# Designing a minibinder for a DUF1273 domain-containing protein

The target is a DUF1273 domain-containing protein from an Oscillospiraceae bacterium.

Target sequence: MTSKNILHTCCFIGRRKIEESEGLTLSIRQHIERLITEERVNTFLFGSRSDFDRLCLKTVSELQKQYPHIKRIYVRAEFPFIDDTYKAYLLRSYDETYYPEAILGTGRAVYIRRNRHMIDNSRFCIVYLDEASAPRNSGTRQAVAYAKAKGAITVNIAEA

Starting binder: MKSIKEQIIEEVLRLARANGGELSREELGRLRRRLMRLRTGELQAAGERDPDGINVSEMPEDALADLAADVVDYIEAHLEAVREERRRQ

Folding the sequences together gives this model.
Amino acid sequence: MTSKNILHTCCFIGRRKIEESEGLTLSIRQHIERLITEERVNTFLFGSRSDFDRLCLKTVSELQKQYPHIKRIYVRAEFPFIDDTYKAYLLRSYDETYYPEAILGTGRAVYIRRNRHMIDNSRFCIVYLDEASAPRNSGTRQAVAYAKAKGAITVNIAEA
Amino acid sequence: MKSIKEQIIEEVLRLARANGGELSREELGRLRRRLMRLRTGELQAAGERDPDGINVSEMPEDALADLAADVVDYIEAHLEAVREERRRQ
Repeated sequence: MTSKNILHTCCFIGRRKIEESEGLTLSIRQHIERLITEERVNTFLFGSRSDFDRLCLKTVSELQKQYPHIKRIYVRAEFPFIDDTYKAYLLRSYDETYYPEAILGTGRAVYIRRNRHMIDNSRFCIVYLDEASAPRNSGTRQAVAYAKAKGAITVNIAEA
Repeated sequence: MKSIKEQIIEEVLRLARANGGELSREELGRLRRRLMRLRTGELQAAGERDPDGINVSEMPEDALADLAADVVDYIEAHLEAVREERRRQ
């Protein structure tokens, strides 16, 4: 990922379980569409199968019908090398997938480092962090703190 | 030495091959229970420190869920492939 592409990239960070609502879905769509049209974002990074990531993926996929130039990229944490069977499975939902070479061999830290990699390569982060309910050692909490420290522009959808 | 995660994947793929890409309700239950064994306690016991100061001995709950989801997705991909191959007979 080049530095030029970082300016046009958004990643998603959110927790495994969320309660979907029409209001939440609309808010996510409005923020994503603004990034596409006003900030010229063309690349969206996904790293999780969380409820939040799935809702965002569904939303970006629907918007791709209106903005066919945007891309959905799955950033792998677990499988550095994949066979054709698994690759085809992933590409039914995403336009591209890759494994960040820098996280290879980091053991249990690979999921944290994958999230940091996505943040490092994104100008924007759309996050879901409910401060009242999130555990202190939450992976989402840690990722959001990292994004803010690195100066990524963050939008927390969980804030009313 | 193979990780617990790799062992589970190999076992499920072996069972899928033996059963033509289909798993019984009992086999699916065993898969689910074994994935749940990858919970925080099993991963927290072997602390590992990251050069960036991340304390991985206190594994975030979301990381365990991501691990389980990645493994399930990999298994589902291969089950679908075996089922599709059998339908062509």

All structures and outcomes here are computed predictions, untested by experiment.

## Phenylalanine in place of Leu43, glutamine in place of Asp73

The binder's Leu43 (helix 2) rests against target Arg108, while Asp73 (helix 3) pairs with target Arg49 and touches target Tyr89. How does this variant fare?

Prediction: It ranks higher and becomes the baseline. Phe43 keeps the Arg108 contact. Gln73 trades the salt bridge for hydrogen bonds to target Arg49 and Tyr86, plausibly because its longer amide reaches both. Either substitution could be responsible.

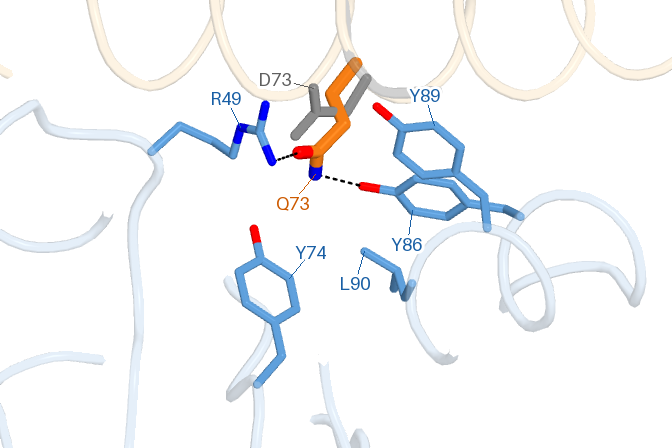
Glutamine in place of Asp73 near target Arg49, Tyr86 and Tyr89, with the old side chain gray, the new orange and target residues blue. Dashes in these pictures mark polar contacts in a single prediction; the description keeps to bonds found in a majority of the models.

## Arginine in place of Lys5, aspartate in place of Gln73

Lys5 (helix 1) pairs with target Glu78 and hydrogen-bonds to its backbone; Gln73 engages target Arg49, Tyr86 and Tyr89. What follows from changing both?

Prediction: The variant ranks lower. Both new residues form salt bridges, but the backbone bond and tyrosine contacts disappear, suggesting that charge pairing alone is insufficient.

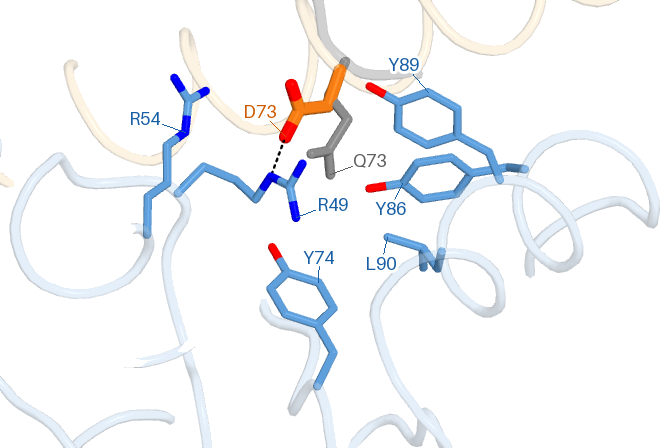
Aspartate in place of Gln73, with target Arg49, Tyr86 and Tyr89.

## Lysine in place of Pro60, aspartate in place of Ala69

On helix 3, Pro60 has no lasting target contact and Ala69 grazes target Arg16. What do charges do here?

Prediction: This ranks higher and is carried forward. Asp69 forms a salt bridge with Arg16, the likelier contributor, since Lys60 finds no steady partner.

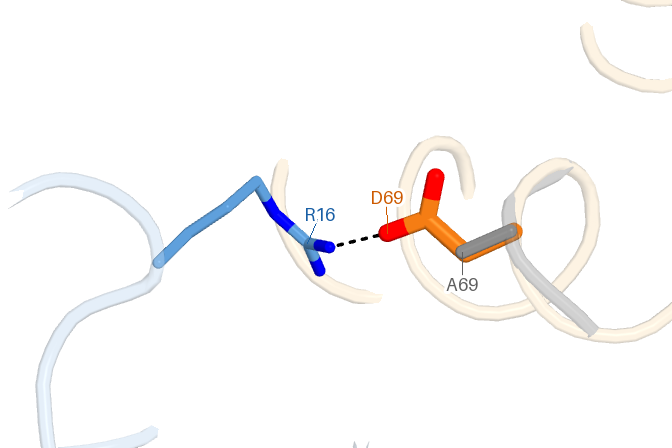
Aspartate in place of Ala69, with target Arg16.

## Alanine in place of Phe43, glutamate in place of Asp66, glutamine in place of His78

Phe43 touches target Arg108. On helix 3, Asp66 meets target Arg16 and Tyr111, and His78 meets target Asp83 and Thr85. How does the trio compare?

Prediction: It ranks lower. Ala43 and Gln78 retain their partners, while Glu66 switches its salt bridge from Arg16 to target Arg114. That switch or the missing ring at 43 may matter.

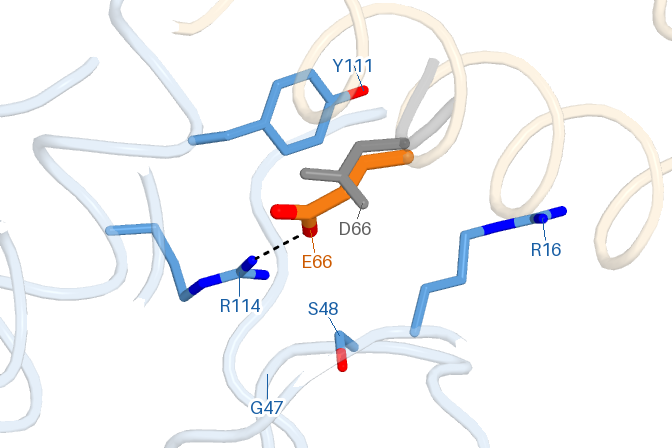
Glutamate in place of Asp66, with target Arg16, Tyr111 and Arg114.

## Phenylalanine in place of Arg49, proline in place of Val71

The binder's loop residue Arg49 makes a backbone hydrogen bond with target Arg108, and Val71 (helix 3) brushes target Phe79. What happens?

Prediction: The variant ranks far lower. Phe49 loses that bond. Pro71 still brushes Phe79, but proline lacks a backbone amide hydrogen and may distort the helix.

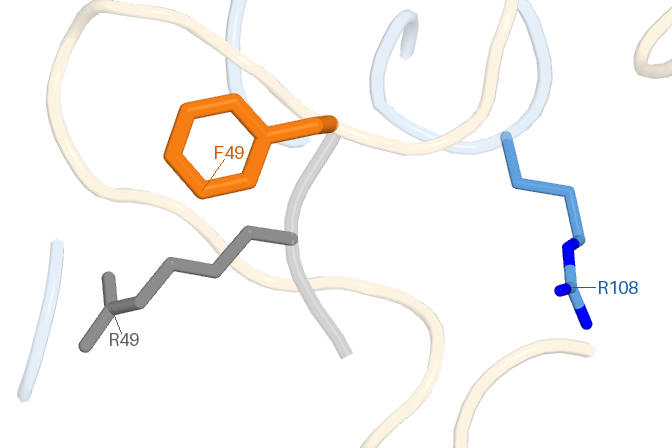
Phenylalanine in place of binder Arg49, with target Arg108.

## Tyrosine in place of Arg49, leucine in place of Asp70

Binder Arg49 bonds to target Arg108. Asp70 (helix 3) hydrogen-bonds to target Tyr111 but sits near the like-charged target Glu78. How do uncharged replacements fare?

Prediction: They rank far lower, and the binder cannot be placed reliably. Leucine cannot make aspartate's hydrogen bond, which is one possible cause.

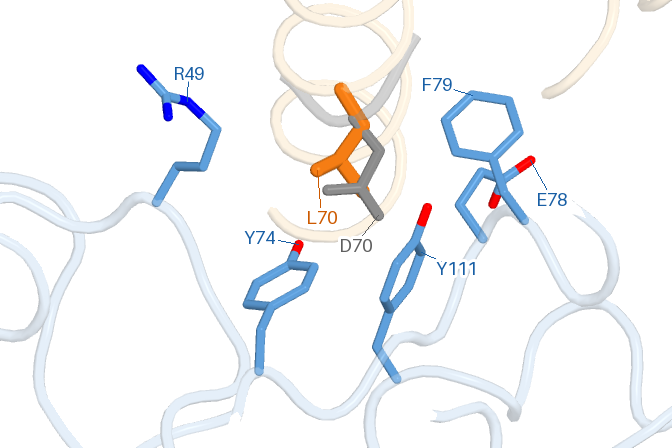
Leucine in place of Asp70, with target Glu78 and Tyr111.

## Glutamine in place of Arg49, phenylalanine in place of Tyr74

Binder Tyr74 (helix 3) lies against target Phe79 and Tyr86. What if it loses its hydroxyl while binder Arg49, bonded to target Arg108, also changes?

Prediction: A lower rank results. Phe74 keeps both aromatic contacts, but Gln49 only skims Arg108 and neighboring loop contacts vanish. Arginine may help shape this loop.

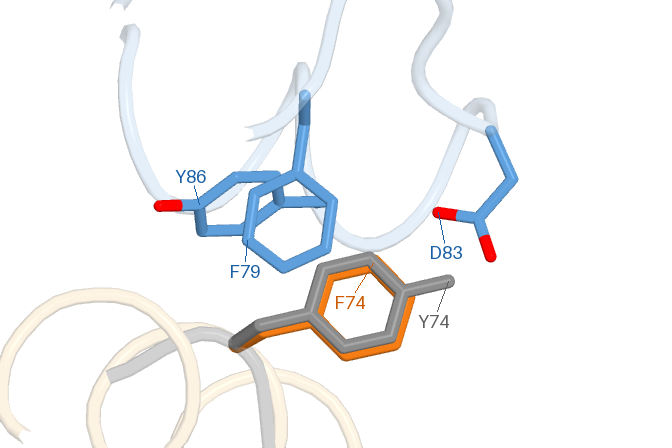
Phenylalanine in place of binder Tyr74, with target Phe79, Asp83 and Tyr86.

## Valine in place of Ile9, tyrosine in place of Asp69

Ile9 (helix 1) leans on target Phe79, and Asp69 pairs with target Arg16. Where does this variant land?

Prediction: Far lower than the baseline. The shorter Val9 misses Phe79, and Tyr69 lies against target Arg49, probably a poor exchange for the salt bridge.

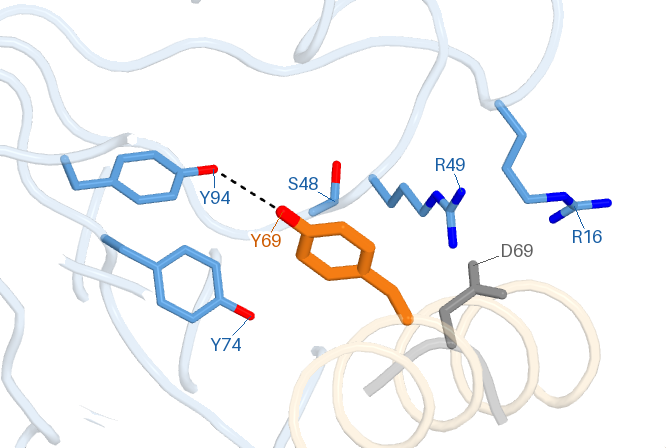
Tyrosine in place of Asp69, with target Arg16 and Arg49.

## Asparagine in place of Ser57, serine in place of Ala63, phenylalanine in place of Leu67

Along helix 3, Ser57 has no steady partner, Ala63 grazes target Arg108 and Tyr111, and Leu67 contacts target Glu78. What is the combined effect?

Prediction: The variant ranks higher and is the new baseline. Asn57 brushes Arg108, and the other two keep their partners. Phe67 may fill space better, but the contacts offer no clear explanation.

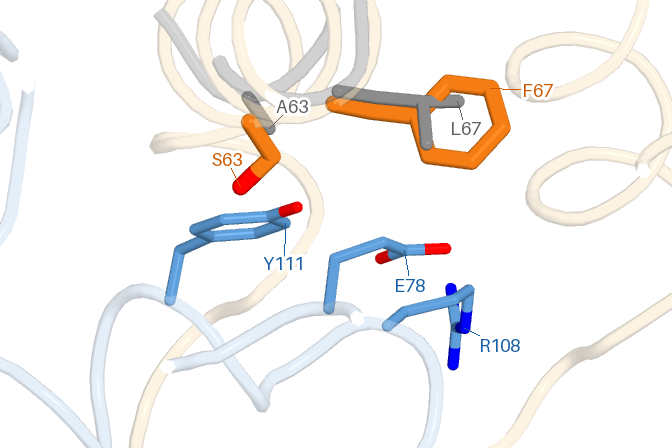
Phenylalanine in place of Leu67 and serine in place of Ala63, with target Glu78, Arg108 and Tyr111.

## Valine in place of Ile8, alanine in place of Thr40

Neither Ile8 (helix 1) nor Thr40 (helix 2) steadily touches the target. Does shrinking them matter?

Prediction: The rank is about the same, and the baseline stays. Neither replacement engages the target, which likely explains this.

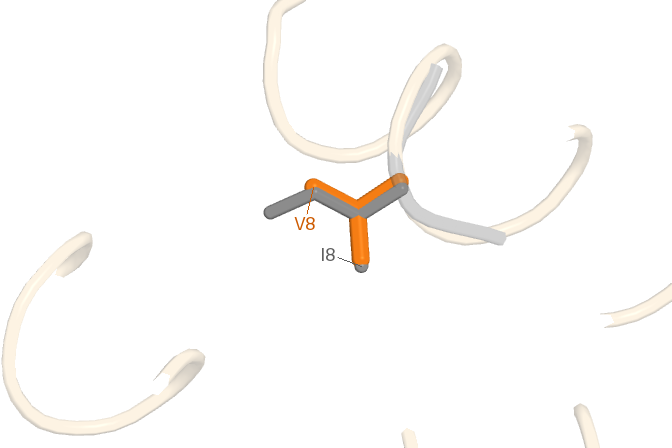
Valine in place of Ile8, with no target residue close enough to draw.

## Methionine in place of Asp70, phenylalanine in place of Ala77

Asp70 bonds to target Tyr111, and binder Ala77 (helix 3) sits against target Tyr86 and Tyr89. What do larger, nonpolar residues bring?

Prediction: They rank far lower. Met70 reaches target Phe79 but loses Tyr111. Phe77 adds target Thr85, yet may crowd the tyrosines, as binder Gln73 loses its bond to Tyr86.

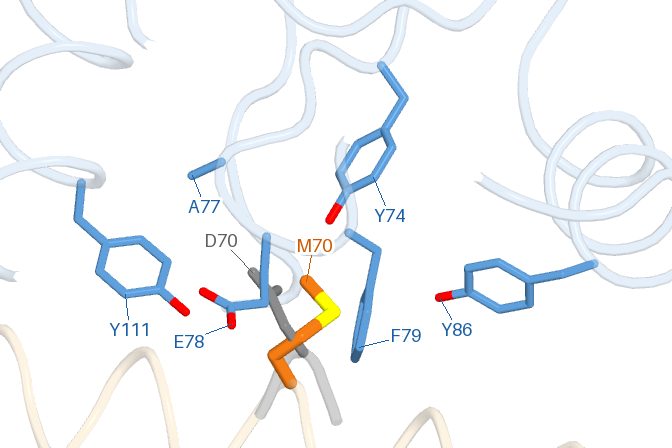
Methionine in place of Asp70, with target Glu78, Phe79 and Tyr111.

## Lysine in place of Asp62, phenylalanine in place of Tyr74

Asp62 (helix 3) hydrogen-bonds to the backbone of target Gly139, and binder Tyr74 now bonds to target Asp83. How does replacing both compare?

Prediction: It ranks lower, perhaps because both bonds go. Lys62 only grazes target Asn115, while Phe74 preserves the aromatic packing.

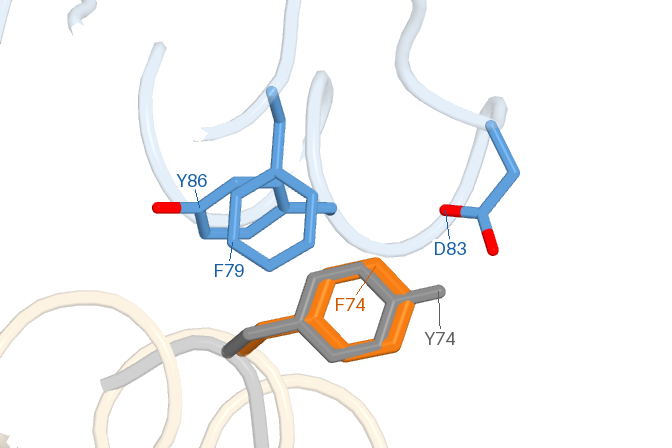
Phenylalanine in place of binder Tyr74, beside target Phe79, Asp83 and Tyr86.

## Glutamate in place of Arg34, tyrosine in place of Glu80, lysine in place of Arg86

Glu80 (helix 3) pairs with target Arg92; binder Arg34 (helix 2) and Arg86 (helix 3) lack steady contacts. What is the result?

Prediction: This variant ranks lower. Tyr80 touches target Tyr89 and hydrogen-bonds to Arg92, but may not compensate for the salt bridge. The other two remain unengaged.

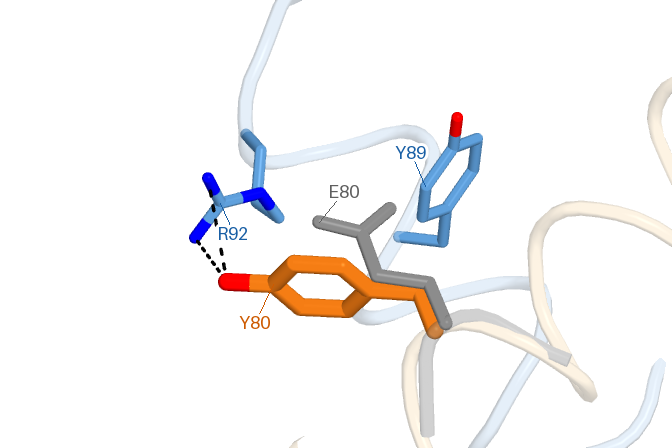
Tyrosine in place of Glu80, with target Tyr89 and Arg92.

## Isoleucine in place of Asp50, arginine in place of Ala77, threonine in place of His78

Loop residue Asp50 pairs with target Arg113, binder Ala77 meets target Tyr86 and Tyr89, and His78 bonds to target Asp83. How does the variant rank?

Prediction: Far lower. Arg77 gains a hydrogen bond to Tyr89, but Ile50 gives up the salt bridge and Thr78 loses contact. Those losses, or bulk at 77, probably outweigh the gain.

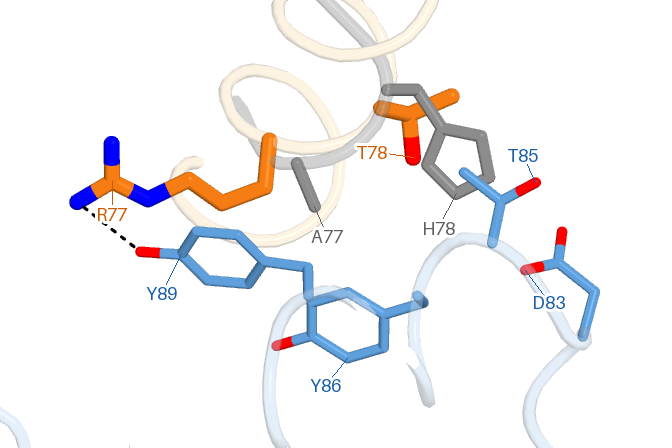
Arginine in place of binder Ala77 and threonine in place of His78, with target Asp83, Thr85, Tyr86 and Tyr89.

## Proline in place of Glu42, serine in place of Gly47

Glu42 (helix 2) and Gly47 (loop) each skim target Arg108. What happens when they change?

Prediction: The design ranks lower. Both lose contact, as does binder Ala46. Adding proline and removing flexible glycine may reshape the backbone facing Arg108.

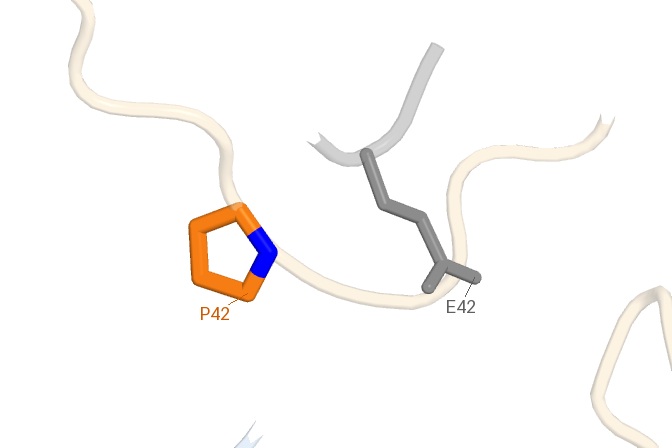
Proline in place of Glu42, with the old binder laid onto the new pose and no target residue close enough to draw.

## Glutamine in place of Ile54, tyrosine in place of Ala65

Ile54 (loop) contacts target Ile112, and Ala65 (helix 3) contacts target Arg16. How do polar replacements do?

Prediction: The rank barely moves, so the baseline stands. Gln54 lightly touches Ile112 and Tyr65 stays against Arg16. Both positions may be tolerant, or their effects may cancel.

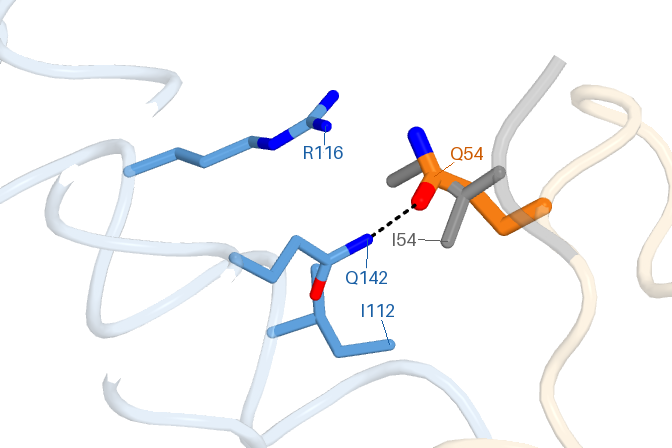
Glutamine in place of Ile54, with target Ile112, Arg116 and Gln142.

## Alanine in place of Phe43, asparagine in place of Val71

Phe43 lies against target Arg108, and Val71 brushes target Phe79. What comes of this pair?

Prediction: It ranks lower, although Asn71 hydrogen-bonds to target Glu78. Ala43 hardly reaches Arg108, again suggesting that a large side chain suits this position.

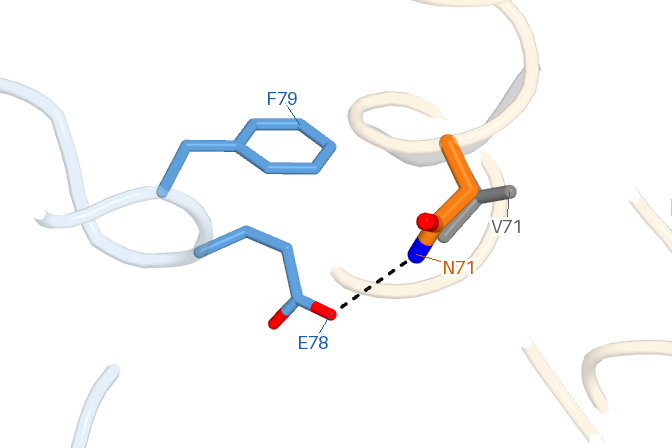
Asparagine in place of Val71, with target Glu78 and Phe79.

## Glutamate in place of Ile54, phenylalanine in place of Gln73

Ile54 touches target Ile112, and Gln73 hydrogen-bonds to target Arg49 and Tyr86. How does this combination compare?

Prediction: It ranks about level and is not kept. Glu54 grazes target Arg116 and Gln142. Phe73 lies against target Arg49, Tyr86, Tyr89 and Leu90, so wider packing may offset the lost hydrogen bonds.

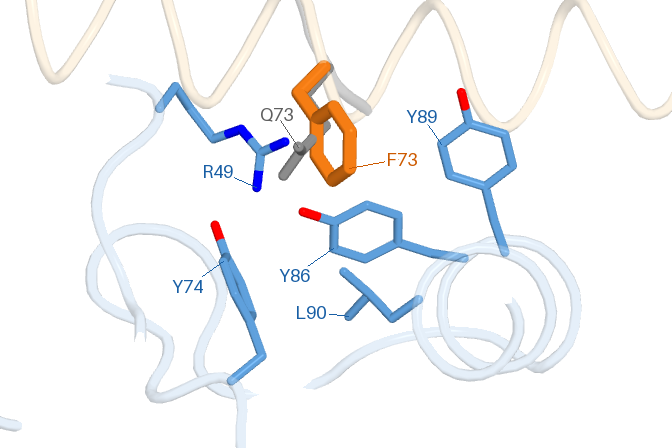
Phenylalanine in place of Gln73, with target Arg49, Tyr86, Tyr89 and Leu90.

## The overall best design

The best design carries Phe43, Asn57, Lys60, Ser63, Phe67, Asp69 and Gln73. It ranks far higher than the start, with a confidently predicted interface.

Final binder: MKSIKEQIIEEVLRLARANGGELSREELGRLRRRLMRLRTGEFQAAGERDPDGINVNEMKEDSLADFADDVVQYIEAHLEAVREERRRQ

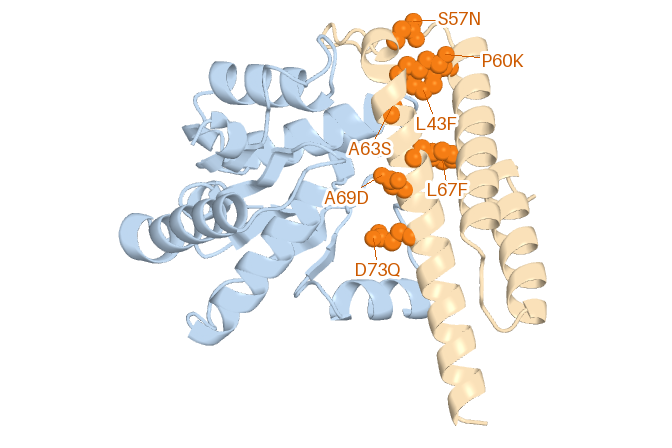
The final complex, with the target pale blue, the binder pale orange and substituted side chains as orange spheres.

## What does this target want from a binder?

Because substitutions came in groups, individual roles are inferred. The predictions favor acidic binder residues facing the target's arginines: Asp50 at Arg113, Asp69 at Arg16 and Glu80 at Arg92. They also favor hydrogen bonds from binder Asp70 to target Tyr111, even with target Glu78 nearby, and from binder His78 to target Asp83.

The target's aromatic patch of Phe79, Tyr86 and Tyr89 appears to suit binder Ile9, Tyr74, a small Ala77, and glutamine or phenylalanine at 73. Target Arg108 seems best met by a large residue at binder position 43 and a loop retaining Gly47 and Arg49.

The predictions disfavor prolines at helical positions 42 and 71, nonpolar residues at 70, bulk at 77, and giving up the acids at 50, 69 or 80.